User: The target is a bacterial plasmid stabilization system protein.

Target sequence: MNYTIKLTKRAEKFIDEAGAKVKKQIDDSFIDMLKFYDGTLDHVPDIRLVYGKYEGKILRLRTGKFRILFKIEKNKFVIIVIDIDSRKDVYKKR

Starting nanobody, numbered sequentially along the chain: QVQLVETGGGLVQAGGSLRLSCAASGNISNIVVMGWYRQAPGKQRELVAAIYSDGSTNYADSVQGRFTISRDNAKNAVYLQMNSLTPEDTAVYFCNALKRPSPSSYELENYWGQGTQVTVSS

Co-folded model of the target and the binder:
Amino acid sequence: MNYTIKLTKRAEKFIDEAGAKVKKQIDDSFIDMLKFYDGTLDHVPDIRLVYGKYEGKILRLRTGKFRILFKIEKNKFVIIVIDIDSRKDVYKKR
Amino acid sequence: QVQLVETGGGLVQAGGSLRLSCAASGNISNIVVMGWYRQAPGKQRELVAAIYSDGSTNYADSVQGRFTISRDNAKNAVYLQMNSLTPEDTAVYFCNALKRPSPSSYELENYWGQGTQVTVSS
Repeated sequence: MNYTIKLTKRAEKFIDEAGAKVKKQIDDSFIDMLKFYDGTLDHVPDIRLVYGKYEGKILRLRTGKFRILFKIEKNKFVIIVIDIDSRKDVYKKR
Repeated sequence: QVQLVETGGGLVQAGGSLRLSCAASGNISNIVVMGWYRQAPGKQRELVAAIYSDGSTNYADSVQGRFTISRDNAKNAVYLQMNSLTPEDTAVYFCNALKRPSPSSYELENYWGQGTQVTVSS
């Protein structure tokens, strides 16, 4: 129940290059993701399985104009944000 | 490490008021949001109110207009003023804080207090 958010260098680079409005939208999305896996969010985010199983699952959150690619390390209570894209082909940027 | 300590819970009659306090200590730099959550027996913990570093607030629909979250930056504390209490407000109230490890980080660390009981009798 103490999920944290960590990021790859690729995801950090996307955020570093974003304007203030986009940074805030991403922050809000990270908070939603964290609260969802903590079991304290009052709605269901648009999260879909991309591929994989067990701890190898790769998931995608669609939020506003962004797609956030991430995975969960449940035994460590960590959400790892892998990549962020403003729309198309987030899967190709791995 | 951040420690969060809730105080101000107790027993109150319906229609009454309580003020909860949450004091944050330890490495409290770069807090993004602090808030109050509550959990009644057998239910999921739910948001009550949150206050962001920019001062903006968010309230659950069920408490809007009755509860007010506020912050004292000098004391590193947040408060929940609870008015017009009803028995449905009975729960353990938890303080939560999300923070970044550094000003340039996008990572989020997640901290919870131990909770304080609020009981509203009819």

Reply: Every structure and binding outcome here is computed, and none is measured.

User: What does Y52T do in the nanobody's CDR2?

Reply: Y52T is predicted to impair binding greatly, so the starting design remains the baseline. Y52 only grazes target I31, and threonine makes no lasting contact. Binder Y106 also shifts from target L7, E12 and D16 toward K23, D27 and F30. The small local loss does not readily explain so large an effect.

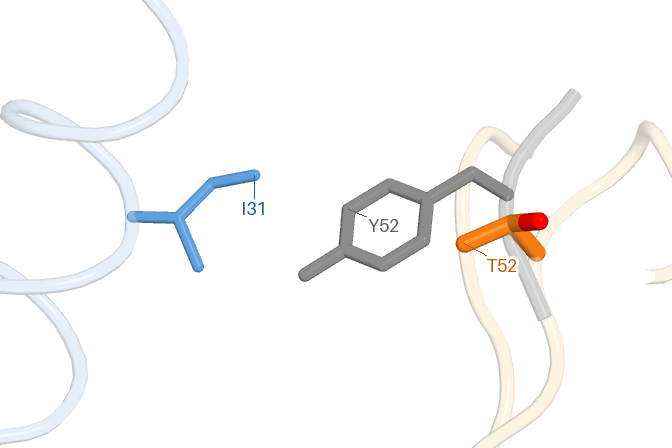
Y52T beside target I31, with the old side chain gray, the new one orange and the target blue. Dashes in these pictures mark polar contacts in a single prediction; a bond that most other predictions lack is treated as absent in the text.

User: What about M34V in CDR1?

Reply: M34V is predicted to improve binding and joins the baseline. Neither side chain steadily touches the target, so the benefit is probably indirect. Binder E107 gains packing against target L7 and a hydrogen bond to its backbone, while binder Y106 trades target E12 for K23.

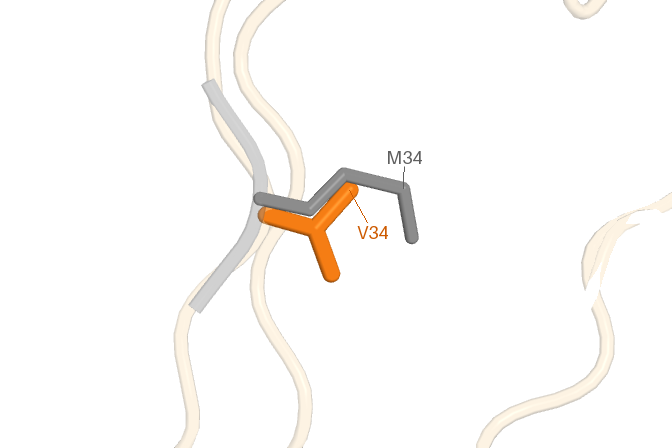
M34V, with no target residue near enough to draw.

User: How does L108K in CDR3 fare?

Reply: L108K is predicted to be very damaging. L108 forms a backbone-to-backbone hydrogen bond with target I5 and nestles among I5, F30, I31 and L34. The variant has no reliable binding arrangement, plausibly because lysine brings a charge into this hydrophobic patch.

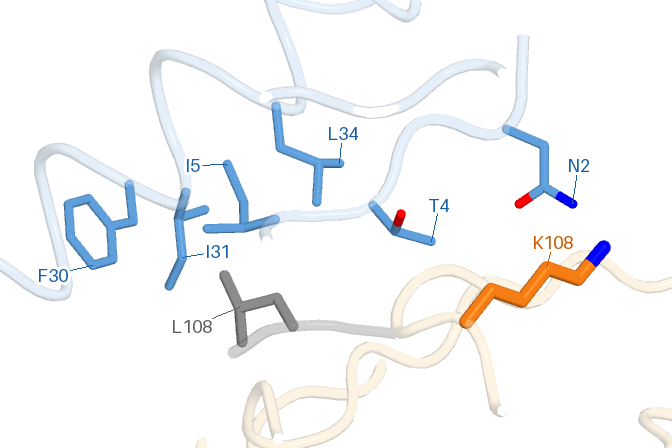
L108K overlaid on the baseline pose, with target I5, F30, I31 and L34.

User: And Y106G, in the same loop?

Reply: Y106G is predicted to weaken binding sharply. The tyrosine lies against target L7, I15, D16 and K23 and hydrogen bonds to D16. With glycine, the nanobody cannot be placed confidently. Losing the side chain probably removes useful packing and loosens the loop.

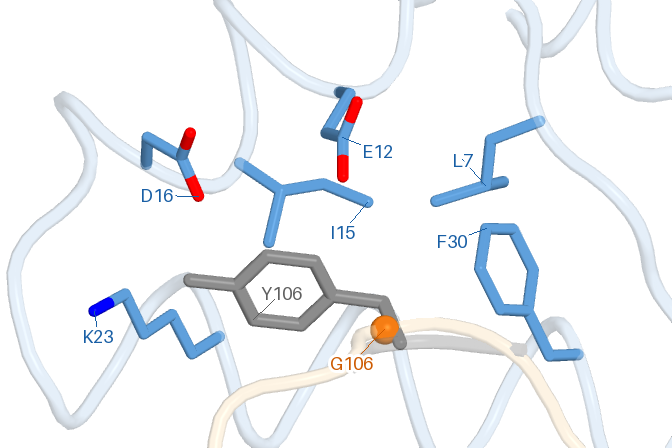
Y106G with target L7, I15, D16 and K23.

User: What happens with E107P next door?

Reply: A large loss of binding is predicted for E107P. The glutamate rests along target strand residues I5, K6 and L7, forming a salt bridge with K6 and a hydrogen bond to the L7 backbone, despite the like charge of nearby E12. Proline's side chain can make neither bond, which may explain why no convincing complex emerges.

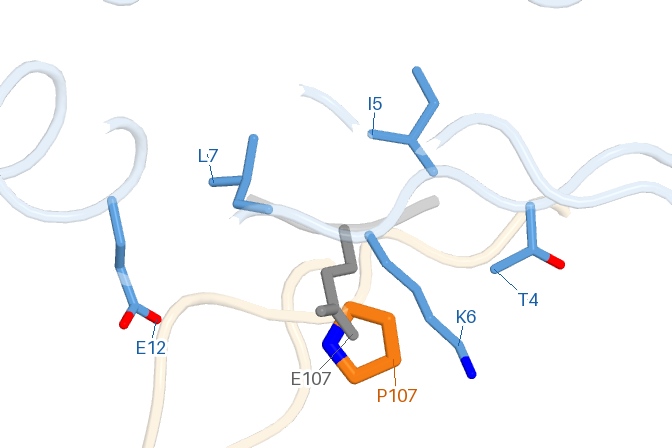
E107P with target I5, K6, L7 and E12.

User: What does N58K do in CDR2?

Reply: N58K is predicted to strengthen binding, so the baseline now carries M34V and N58K. Neither asparagine nor lysine has a persistent target contact here. Binder L98 gains packing against target K35, but the contacts do not show how the substitution helps.

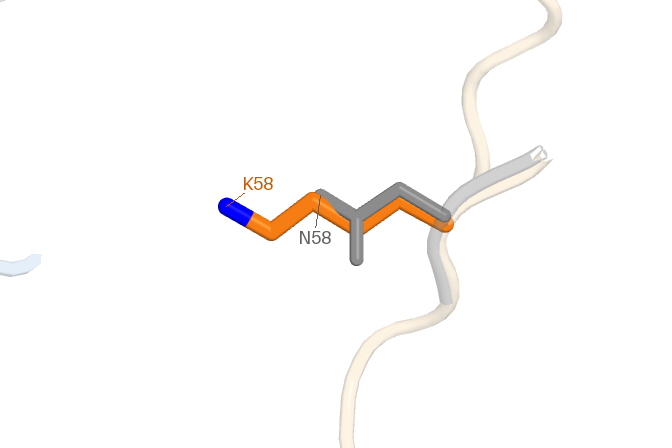
N58K, with no target residue within drawing range.

User: How about L98K in CDR3?

Reply: L98K is predicted to impair binding severely. L98 sits against I31, L34 and K35 on a target helix, whereas the variant finds no dependable pose. Lysine probably suits neither the hydrophobic residues nor the positive charge of K35.

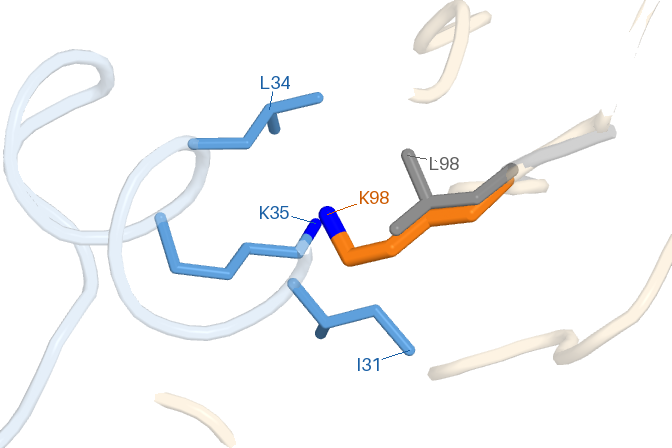
L98K overlaid on the baseline pose, with target I31, L34 and K35.

User: What is the outcome of L108I?

Reply: L108I is predicted to weaken binding. Isoleucine keeps the backbone bond to target I5 and the packing with I5, F30 and L34, but loses I31. Binder Y106 also moves from target K23, D27 and F30 toward L7, E12 and D16. Side-chain shape seems to matter here as well as hydrophobicity.

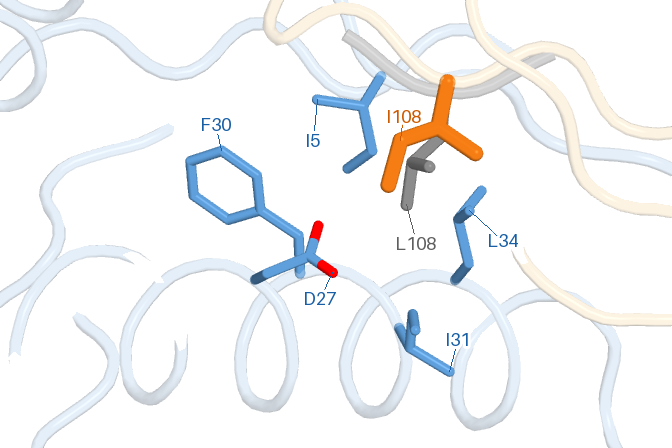
L108I with target I5, F30, I31 and L34.

User: And V32F in CDR1?

Reply: V32F is predicted to be damaging. Valine only brushes target D27 and I31. Phenylalanine settles against I31, but binder L98 loses its contact with target L34, suggesting that the ring gains its place at the expense of existing packing.

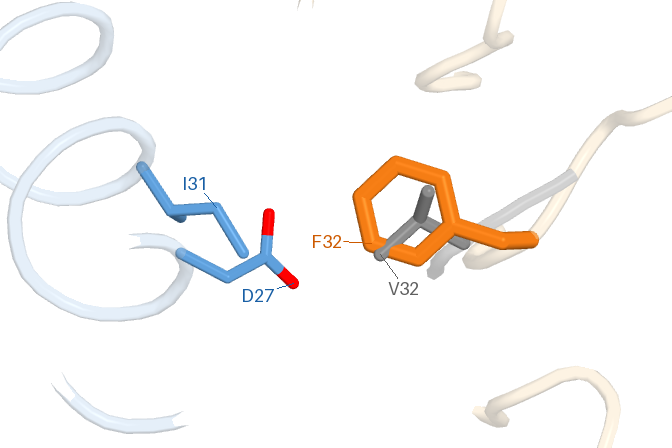
V32F with target D27 and I31.

User: What does E107W do?

Reply: E107W is predicted to weaken binding greatly. Tryptophan still touches target K6 and L7 and adds a hydrogen bond to E12, but gives up I5 and the bond to the L7 backbone. Binder L98 loses target K35, and binder Y106 exchanges target D27 and F30 for L7. Removing the like charge near E12 apparently cannot offset these losses.

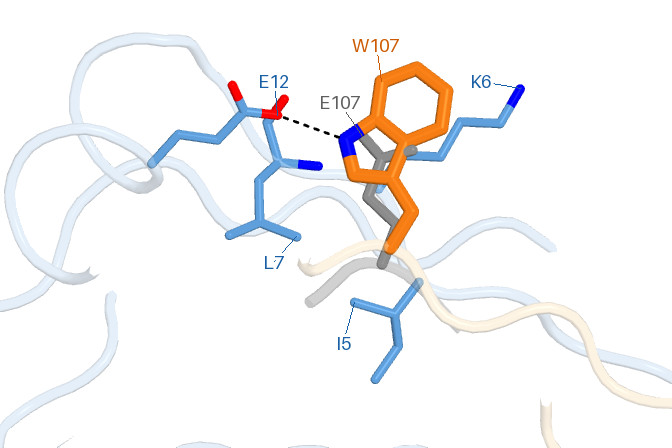
E107W with target I5, K6, L7 and E12.

User: How does Y106H compare with the baseline?

Reply: Y106H is predicted to be tolerated, with no clear gain, so it is not carried forward. In the current baseline, Y106 contacts target I15, K23, D27 and F30. Histidine retains I15 and K23 and hydrogen bonds to D27, perhaps compensating for the loss of F30.

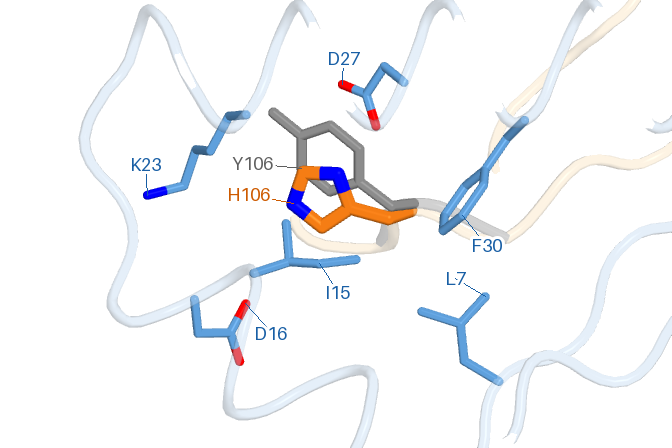
Y106H with target I15, K23, D27 and F30.

User: What about L98R?

Reply: L98R is predicted to be highly damaging. The nanobody adopts a different pose, and leucine's contacts with target I31, L34 and K35 disappear. Arginine instead lies against target N2 and hydrogen bonds to the backbones of N2 and Y3. As with lysine, the helical patch seems to disfavor a positive charge.

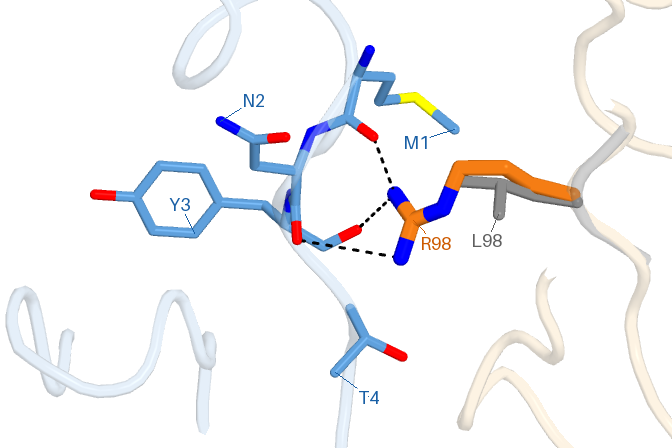
L98R with target M1, N2, Y3 and T4, the baseline binder overlaid on the variant's pose.

User: What happens with N96Y in CDR3?

Reply: Much weaker binding is predicted for N96Y. N96 hydrogen bonds to target K35, and the variant yields no trustworthy complex. The ring may be too bulky for this polar contact.

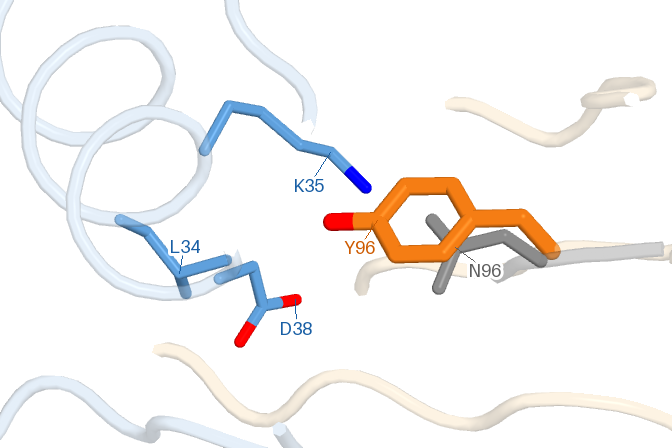
N96Y overlaid on the baseline pose, with target L34, K35 and D38.

User: And Y106L?

Reply: Y106L is predicted to leave binding about the same, and the baseline keeps tyrosine. Leucine holds on to target I15, D27 and F30 and swaps K23 for I26. An aromatic ring therefore appears unnecessary if the side chain can still pack against these helices.

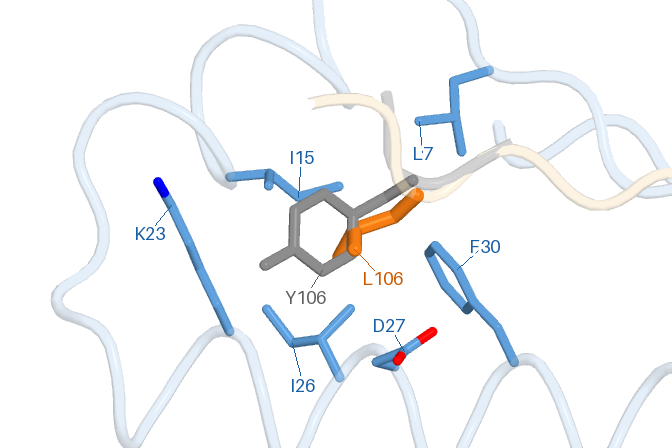
Y106L with target I15, K23, I26, D27 and F30.

User: How does N96W fare?

Reply: N96W is predicted to impair binding heavily. It replaces the asparagine that bonds to target K35, and the nanobody's placement becomes uncertain. Together with N96Y, this suggests that large aromatics fit poorly here.

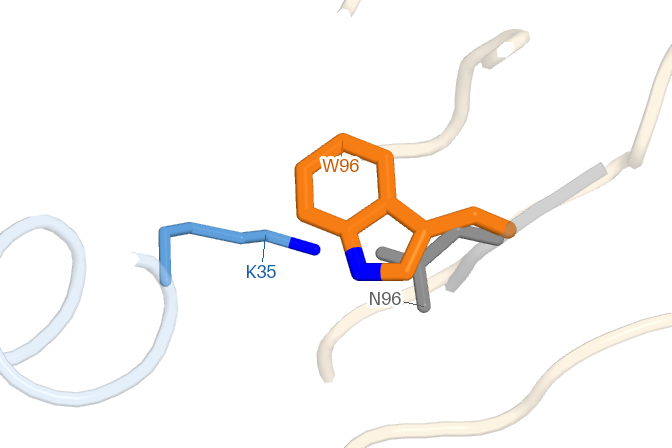
N96W overlaid on the baseline pose, with target K35.

User: What does Y106F do?

Reply: Y106F is predicted to be neutral and is not adopted. Phenylalanine meets target I15, K23, D27 and F30 just as tyrosine does, so the hydroxyl seems dispensable in this baseline.

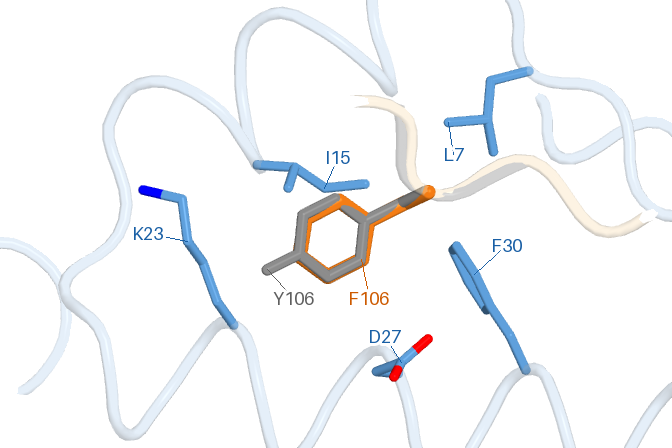
Y106F with target I15, K23, D27 and F30.

User: What about N110W in CDR3?

Reply: N110W is predicted to be severely damaging. N110 touches target L34 and bridges the Y3 backbone and D38 through hydrogen bonds. The variant has no well-defined pose, probably because tryptophan is too large and cannot reproduce that bridge.

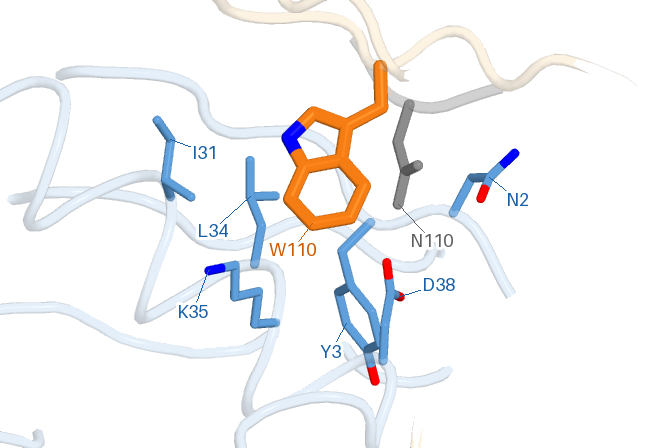
N110W with target Y3, L34 and D38.

User: And Y111F beside it?

Reply: Y111F is predicted to make little difference, so the baseline stands. Either ring only skims target N2, leaving the hydroxyl no evident role at the interface.

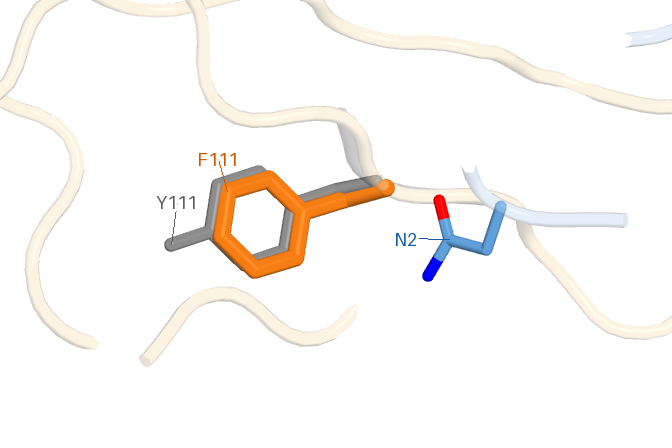
Y111F with target N2.

User: What happens with E107L?

Reply: E107L is predicted to weaken binding drastically. Glutamate lies along target I5, K6 and L7 and bonds to the L7 backbone, while the leucine variant cannot be positioned reliably. Like proline and tryptophan, leucine lacks a side-chain hydrogen bond acceptor, which may be their shared problem.

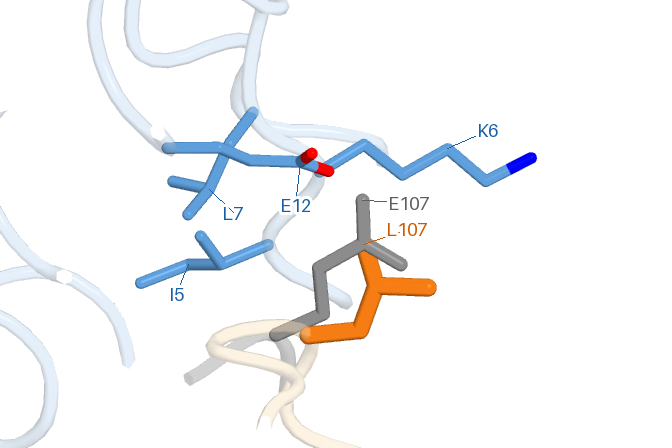
E107L with target I5, K6, L7 and E12.

User: Which design comes out best overall?

Reply: The variant with M34V and N58K is predicted to bind far better than the start, with a confidently modelled interface.

Its sequence is: QVQLVETGGGLVQAGGSLRLSCAASGNISNIVVVGWYRQAPGKQRELVAAIYSDGSTKYADSVQGRFTISRDNAKNAVYLQMNSLTPEDTAVYFCNALKRPSPSSYELENYWGQGTQVTVSS

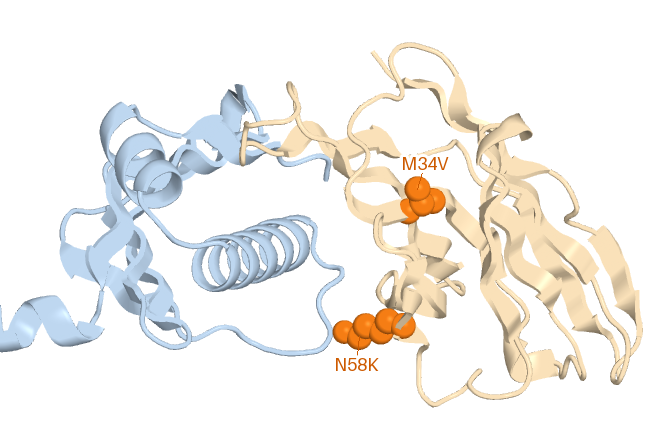
The final complex, with the target pale blue, the binder pale orange and the M34V and N58K side chains as orange spheres.

User: What does this target want from a binder?

Reply: The predictions favor a CDR3 that pairs with the target strand at I5 and covers the adjacent hydrophobic helix face. Leucine is favored at binder 108, against target I5, F30, I31 and L34, and at binder 98, against target I31, L34 and K35. Binder 106 seems to need a substantial side chain, with tyrosine, phenylalanine, histidine and leucine all serving.

Around that core, the predictions favor specific polar partners: binder E107 for the target L7 backbone, binder N96 for target K35, and binder N110 for target Y3 and D38. Binder R100 forms a salt bridge with target D27, and framework residues Y37, Q44, R45 and W112 cover the target's K35, G39 and T40, though no variant tests these.

Valine at binder 34 and lysine at 58 are predicted to be advantageous without steady target contact. The substitutions to avoid in the binder are positive charges at 98 or 108, isoleucine at 108, large aromatics at 32, 96 or 110, glycine at 106, threonine at 52, and nonpolar replacements for E107.